The target is a DUF2380 domain-containing protein from Fulvimarina.

Target sequence, possibly a single domain of the protein: MGWITYGTVGLALALSLTEAVPALAQAAENSRASVAVIGFDYSDSSGELEDQSAEHAERVAAFRRQLRDGIIASERFEAVELPCVETSGCTRGSARADHLLKEAREAGADYLVFGSIHKMSTLVGSGRVDVLDVERDRILIDRILSFRGDNDDAFARAAGFAAKDIVKTLAEGETARQREAGR

Starting minibinder sequence: MKVKITIFEDTTDEDFKLIIVIRDYETGDVYDIFIEKDNSDNKADVYDYRTKELEELTKEELKEFLKEVLQ

The two are predicted to dock like this:
């Protein structure tokens, strides 16, 4: 009596657990969309006299990396890099739009992330973060953010916030697209 | 009066619900105002470009400050 009942259930549970875990991992890997994050444009209208351009350039470069890393940390997306990231002028304001789109397509990116950061005042920064659907050549996200502080921690928090918002918005959009595609 | 007021309701800072920049183009005065999300005192931090001082104001102090600045 006990052998048949427990033996059968135990074997089925073991097979279910072992097969389910690898299958879920494979499905997640195979379904991950690719995101390319390029450089952000920067402007300063604070009126401050001190030349802070080197600090801001480094901080904006770090913002891009932190945003990319935050998106990847969700484990819902993979990162790809556009070749222009290794050179100067890889921002929406500095490069031709058709060139950026071409590089994104050649890199296999599903989404292209770009934008700008603007120092409004001594303590206030604002940002615009855009996400392009590369296949459709269409903006999916156009977000304005604001943050307190012109320092590394403030920019890191802003990057983290933007990454979470992008991941949430794109994940919701992907579910809706799968449903409409005849599922 | 040539005052520009910019209000950000979508902040990335967990402690603040509003960031307000007041710029008076006639006087050159600039104020950065940070409104806290939740506290019983409704406190605000105000940064003054001219003095380079950051002051914490109560709700009533902020009201009086805004009356003065905006007349």
């Amino acid at each position: 009596m006990g052998w048949i009942t427990y033996g059968t259930v135990g074997l089925a549970l073991a097979l279910s657990l072992t097969e389910a875990v690898p299958a879920l991992a494979q499905a997640a890997e195979n379904s991950r969309a690719s995101v390319a994050v390029i450089g952000f444009d920067y402007s300063d209208s604070s009126g401050e006299l001190e030349d802070q351009s080197a600090e801001h350039a480094e901080r904006v470069a770090a913002f891009r990396r932190q945003l990319r890393d935050g998106i990847i940390a969700s484990e819902r997306f993979e990162a790809v890099e556009l070749p222009c990231v290794e050179t100067s002028g890889c921002t929406r304001g500095s490069a031709r739009a058709d060139h950026l789109l071409k590089e994104a397509r050649e890199a296999g990116a599903d989404y292209l992330v770009f934008g700008s950061i603007h120092k409004m005042s001594t303590l206030v920064g604002s940002g615009r973060v855009d996400v392009l659907d590369v296949e459709r050549d269409r903006i999916l996200i156009d977000r304005i953010l604001s943050f307190r502080g012109d320092n590394d921690d403030a920019f890191a928090r802003a990057a983290g916030f933007a990454a979470k918002d992008i991941v949430k918005t794109l994940a919701e959009g992907e579910t809706a697209r799968q449903r409409e595609a005849g599922r | 009066m040539k005052v520009k007021i910019t209000i950000f309701e979508d902040t990335t800072d967990e402690d603040f619900k509003l960031i307000i920049v007041i710029r008076d183009y006639e006087t050159g005065d600039v104020y950065d105002i940070f409104i806290e999300k939740d506290n019983s005192d409704n406190k605000a931090d105000v940064y003054d470009y001219r003095t380079k001082e950051l002051e914490e104001l109560t709700k009533e102090e902020l009201k009086e400050f805004l009356k003065e600045v905006l007349q």

All structures and effects on binding described here are computed predictions, not laboratory measurements.

The T6S variant of the starting binder is predicted to be affinity-neutral. T6, on the binder's first strand, rests against target M120, whereas serine, one methyl group smaller, only grazes it. This contact appears to contribute little, and the starting design remains the current lead.

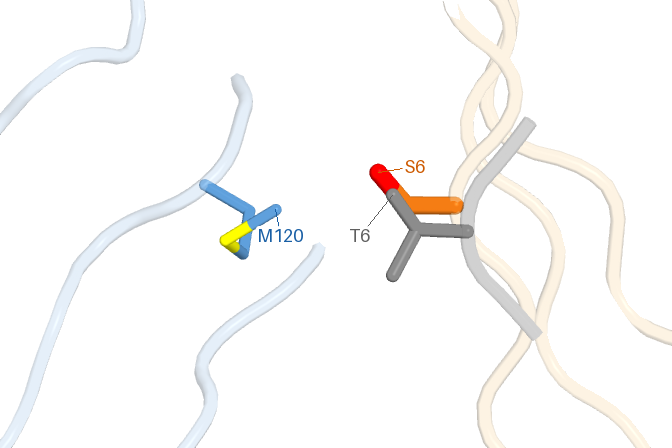
T6S beside target M120, with the old side chain in gray, the new one in orange and target residues in blue. Each close-up shows one of several predicted models, with close polar atoms joined by dashes; some don't hold up in repeat predictions, and the text doesn't count them.

Owing to F34D, the complex is predicted to weaken greatly. F34, on the binder's third strand, lies against target L123, V124 and R148. The variant cannot be placed reliably on the target, so its contacts are unknown. Although aspartate could in principle pair with R148, it probably cannot replace the ring's nonpolar contact with leucine and valine. The mutation is dropped.

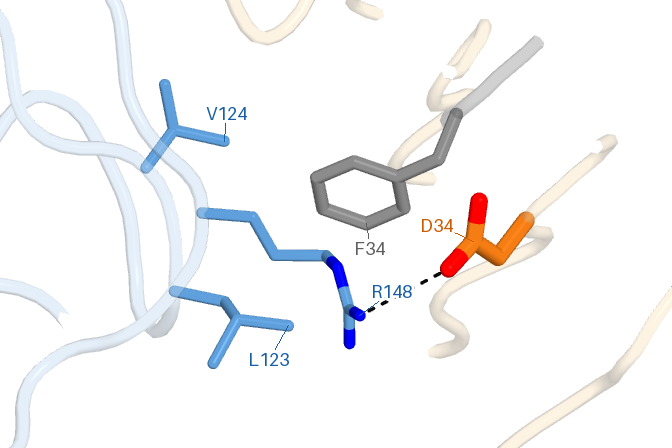
F34D with target L123, V124 and R148.

For Y49R, the prediction is a large gain in affinity. In a binder loop, Y49 packs against target S121 and T122 and hydrogen bonds to S121 and the T122 backbone. Arginine still bonds to both residues and also reaches the backbone of S46, in another target loop. Its long side chain, tipped with hydrogen-bond donors, seems well suited to bridging these polar segments. Elsewhere, binder V21 gains contact with target S121, while binder T6 and F8 lose target M120 and S126, respectively. This design becomes the current lead.

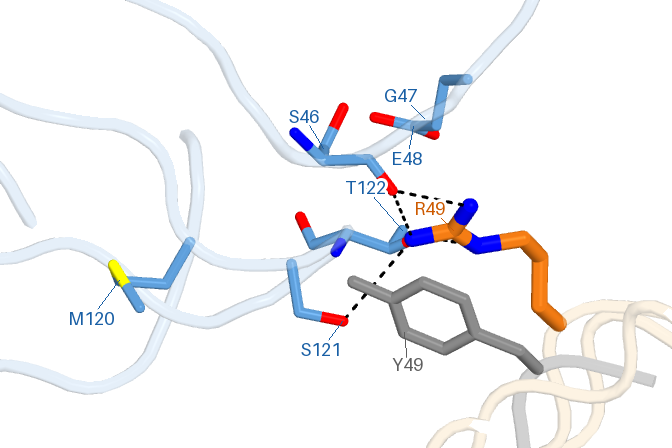
Y49R with target S46, G47, E48, M120, S121 and T122.

With V21I, the binder's modelled hold on the target tightens. V21, on the binder's second strand, contacts target S121 and V124. Isoleucine keeps these and extends to M120, suggesting that its extra carbon fills available space while preserving the branched shape that suits a strand. Binder D32 also comes to rest against target L123, although the salt bridge from binder D13 to target R157 is lost. V21I joins Y49R in the current lead.

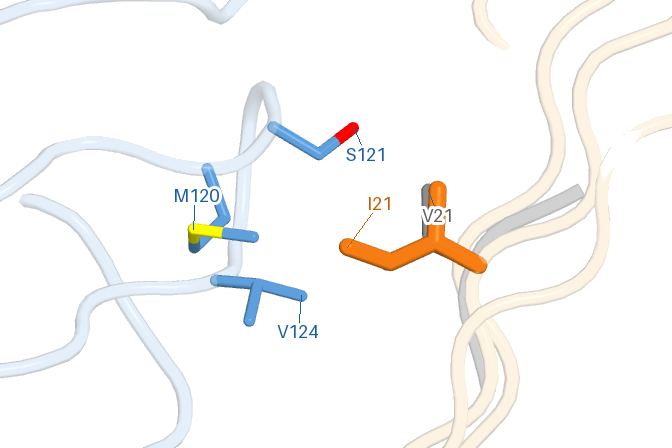
V21I with target M120, S121 and V124.

In complex with the target, the F16I variant is computed to have about the same affinity as the current lead. Either side chain at this binder loop position packs against target R148, so an aromatic ring appears unnecessary. Nearby, the backbone pairing with target S146 shifts from binder T11 to T12, which exchanges contact with target F147 for L145, and binder F8 regains target S126. These rearrangements bring no evident net benefit, and the mutation is not adopted.

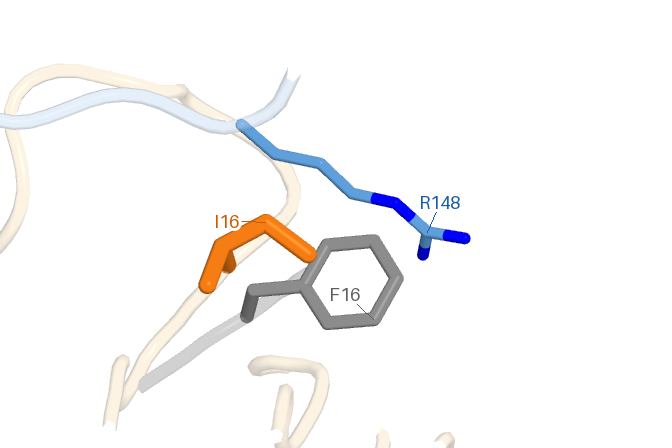
F16I beside target R148.

D13W leads to a much weaker predicted complex. Binder D13 sits in a loop and makes only marginal contact with target R157 in the current lead, yet the tryptophan variant has no dependable binding pose. That contact alone does not explain so large an effect. The bulky ring may be hard to accommodate, or the negative charge may matter near the target's arginines. D13 is retained.

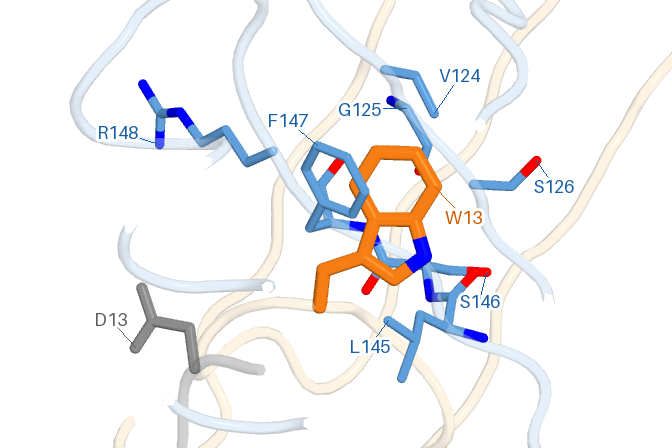
D13W, overlaid on the earlier design's pose, with target V124, G125, S126 and L145 through R148.

D10E/T12F/V30Q probably brings a large loss in affinity, according to the prediction. In the binder loop, D10 lightly brushes target S146, F147 and R148, and glutamate brushes only S146. Binder T12 packs against target F147, A158 and F161, whereas phenylalanine trades A158 for S146. Position 30, on the binder's third strand, remains peripheral as either valine or glutamine. Binder T11 loses its hydrogen bonds to target S146, and binder R23 its bond to the target S46 backbone. Larger side chains may disturb the loop's fit, but no single mutation can be blamed, and none is kept.

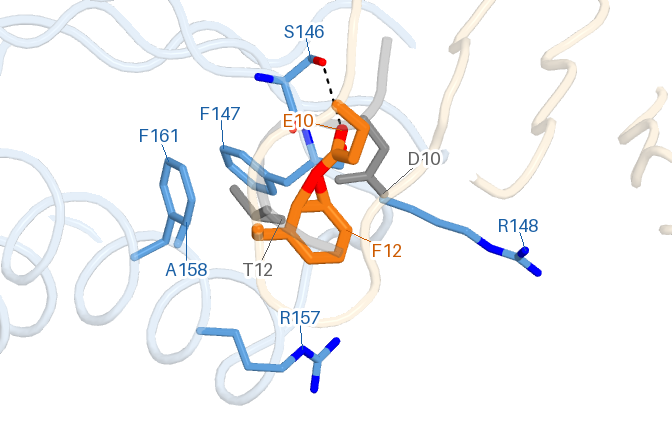
T12F and D10E with target S146, F147, R148, R157, A158 and F161.

With F34W, the binder's grip is expected to loosen sharply. Tryptophan still meets target L123 and R148 but loses V124. Binder D32 also loses its packing against L123, while binder I19 gains target S146. Taken with F34D, this suggests that the site needs a nonpolar group of about phenylalanine's size and shape, and that added bulk is no advantage. F34 is retained.

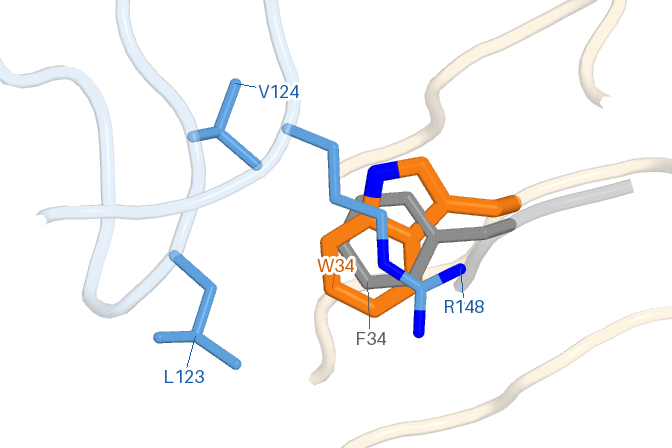
F34W with target L123, V124 and R148.

The D32F variant is predicted to be strongly affinity-reducing. From the binder's third strand, D32 hydrogen bonds to target S121 and the L123 backbone while nestling against L123 and V124. No reliable complex is obtained with phenylalanine, which is larger and cannot form those bonds. Despite its nonpolar neighbours, this position seems to need a hydrogen-bond acceptor. The current lead is unchanged.

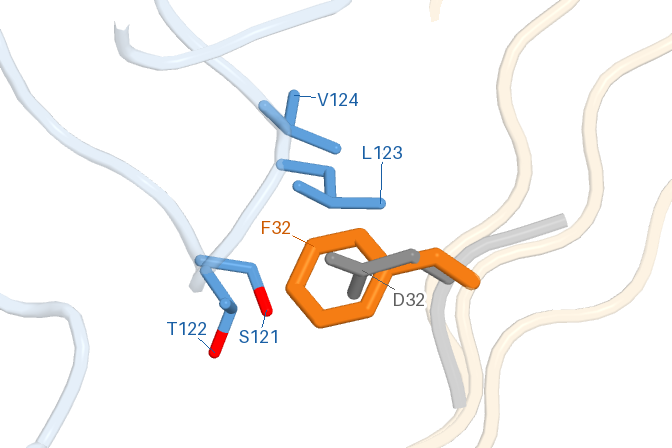
D32F, overlaid on the earlier design's pose, with target S121, T122, L123 and V124.

As a result of R23L, the modelled complex weakens substantially. R23, on the binder's second strand, hydrogen bonds to the backbones of target S46 and M120. Leucine is shorter and has no side-chain donor, and the variant's position on the target is uncertain. Arginine probably helps anchor the binder by reaching exposed backbone carbonyls, and it is retained.

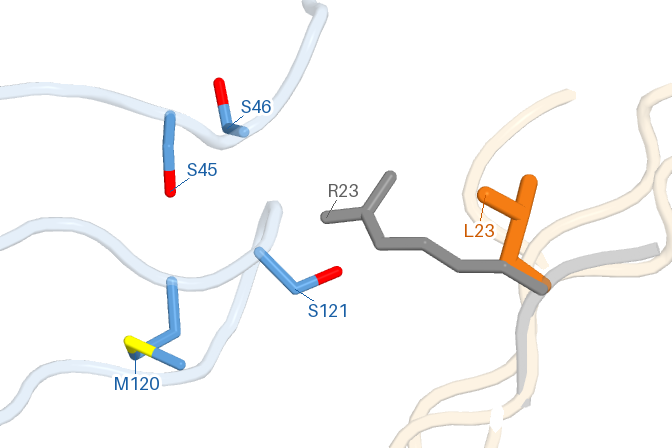
R23L, overlaid on the earlier design's pose, with target S45, S46, M120 and S121.

The computed outcome for F16Y/F34Y/Y47L is a large drop in affinity. In the current lead, binder F16 contacts target R148, F34 covers L123, V124 and R148, and Y47, on the fourth strand, lies against T122 and L123. The variant yields no trustworthy pose. A hydroxyl at position 34 would add polarity and size at an already sensitive site, and leucine at 47 would offer less surface, but the effects cannot be separated. All three mutations are discarded.

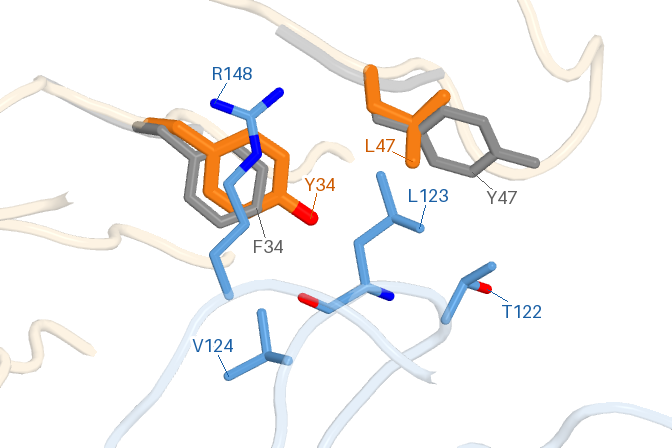
F34Y and Y47L, overlaid on the earlier design's pose, with target T122, L123, V124 and R148.

With D32E, the predicted hold loosens, though less severely than with D32F. Glutamate preserves the hydrogen bonds to target S121 and the L123 backbone, adds a bond to the T122 backbone and packs along S121 to V124. Elsewhere, binder I21 loses target M120 and binder D10 gains target F147. The richer local contacts do not explain the decline. Possibly the longer, more flexible side chain displaces the binder a little or costs more to fix in place. Aspartate stays.

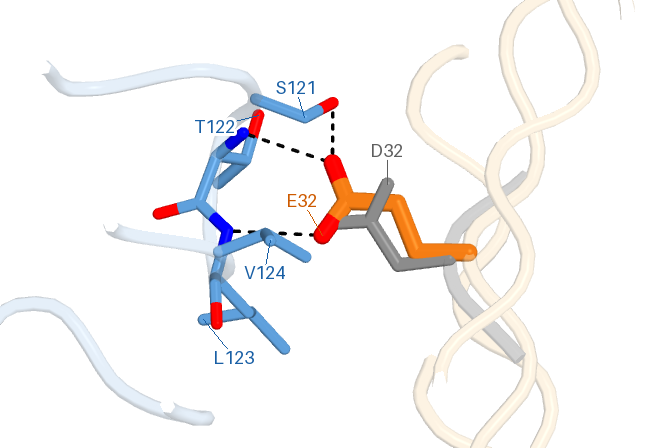
D32E with target S121, T122, L123 and V124.

For the bound complex, D32L is computed to reduce affinity greatly. Leucine branches like aspartate but cannot accept hydrogen bonds from target S121 or the L123 backbone, and the variant has no well-defined pose. Similar shape is apparently insufficient without the polar group, and the mutation is rejected.

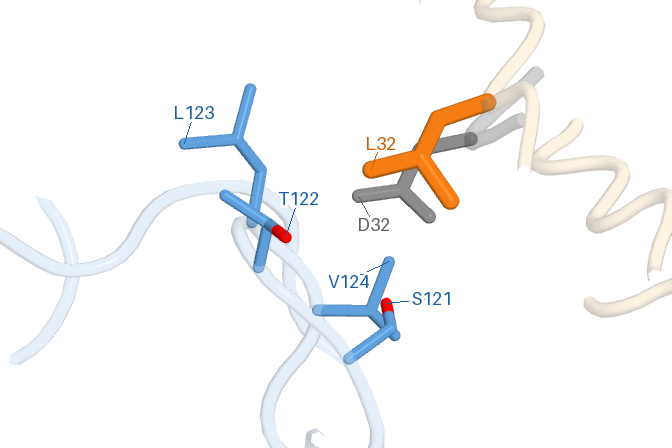
D32L with target S121, T122, L123 and V124.

Owing to D32R, the complex is expected to weaken markedly, and its arrangement cannot be modelled with confidence. Arginine puts a long, positive donor where a short, negative acceptor engages the target's S121 to V124 segment. Together, the substitutions at binder position 32 suggest that both the carboxylate and its short reach matter. D32 remains in the current lead.

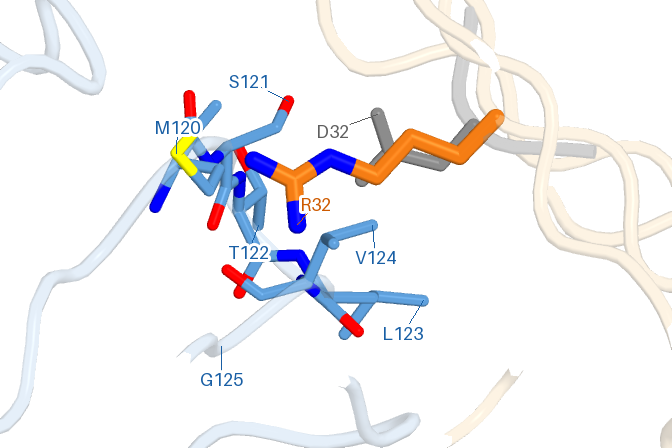
D32R, overlaid on the earlier design's pose, with target M120 through G125.

For F8L/T12V/F16I, the model points to a gain in affinity. On the binder's first strand, L8 keeps the contacts of F8 with target M120 and S146 but loses V124. Binder V12 keeps target F147, A158 and F161, adds L145 and takes over the backbone pairing with S146 from binder T11. Exchanging threonine's hydroxyl for a methyl plausibly suits this nonpolar patch. Binder I16 remains against target R148. In addition, binder D13 bonds to the R148 backbone and restores its salt bridge with R157, and binder D45 packs against R148, while binder D32 loses its packing on target L123. Because F16I alone is predicted to be neutral, the gain may come from F8L, T12V or the combination. All three enter the current lead.

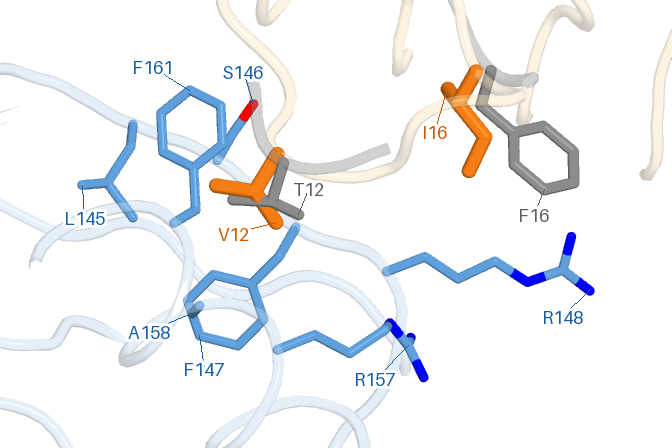
T12V and F16I with target L145, S146, F147, R148, R157, A158 and F161.

With R23I/D32G/D45Y, the binder's modelled hold becomes far looser, and no credible pose emerges. In the current lead, binder R23 bonds to the target S46 backbone, and binder D32 bonds to target S121 and the backbones of T122 and L123. D45, on the binder's fourth strand, forms a salt bridge with target R148. The replacements lack the charged groups behind these interactions. Earlier designs show that positions 23 and 32 are each sensitive, so the effect of D45Y itself is unresolved. None of the mutations is kept.

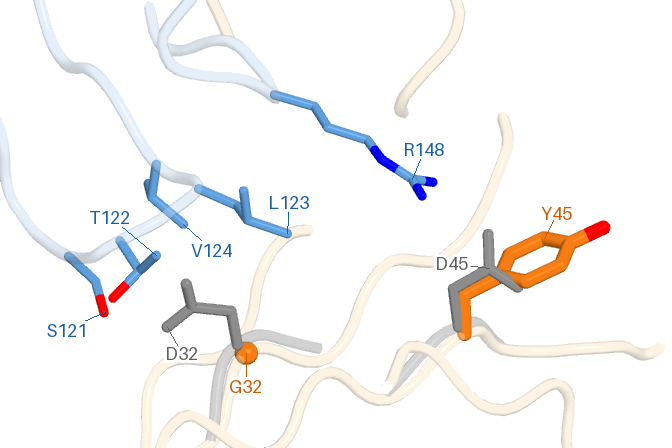
D32G and D45Y, overlaid on the earlier design's pose, with target S121, T122, L123, V124 and R148.

The best design overall carries F8L/T12V/F16I/V21I/Y49R. It has a confidently modelled interface and is predicted to bind far better than the starting design.

Final sequence: MKVKITILEDTVDEDIKLIIIIRDYETGDVYDIFIEKDNSDNKADVYDRRTKELEELTKEELKEFLKEVLQ

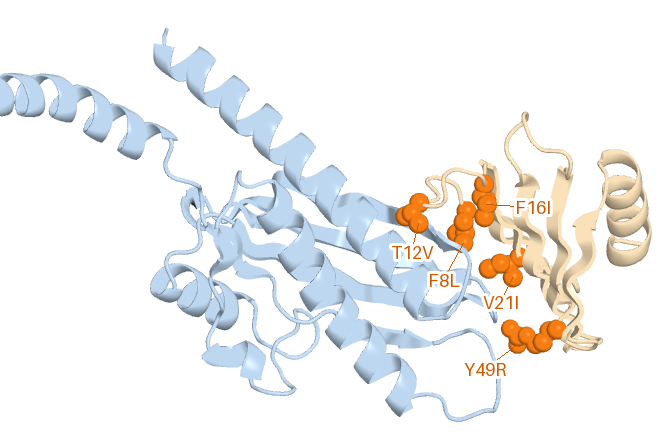
The final complex, with the target in pale blue, the binder in pale orange and side chains that differ from the start as orange spheres.

The predictions favor a binder that engages the target's M120 to V124 segment with both polar and closely fitted nonpolar groups. Aspartate at binder position 32 accepts hydrogen bonds from this segment, while arginines at 23 and 49 reach the target S46 backbone, with R49 also bonding to S121 and T122. Isoleucine at binder position 21 and phenylalanine at 34 are the preferred packing residues among those tried, accompanied by I19 and Y47.

Along target L145 to R148 and the nearby helix, the predictions favor a binder loop that pairs with the S146 backbone. The best design places a small nonpolar valine at 12 against target L145, F147, A158 and F161, and aspartates at 13 and 45 opposite target R157 and R148, although the individual contributions of V12 and D45 are not isolated. Binder positions 6 and 16 tolerate the smaller side chains tested. The changes to avoid, on these predictions, are lengthening D32 or removing its carboxylate, replacing R23 with a nonpolar residue, making position 34 charged or bulkier, and placing tryptophan at 13.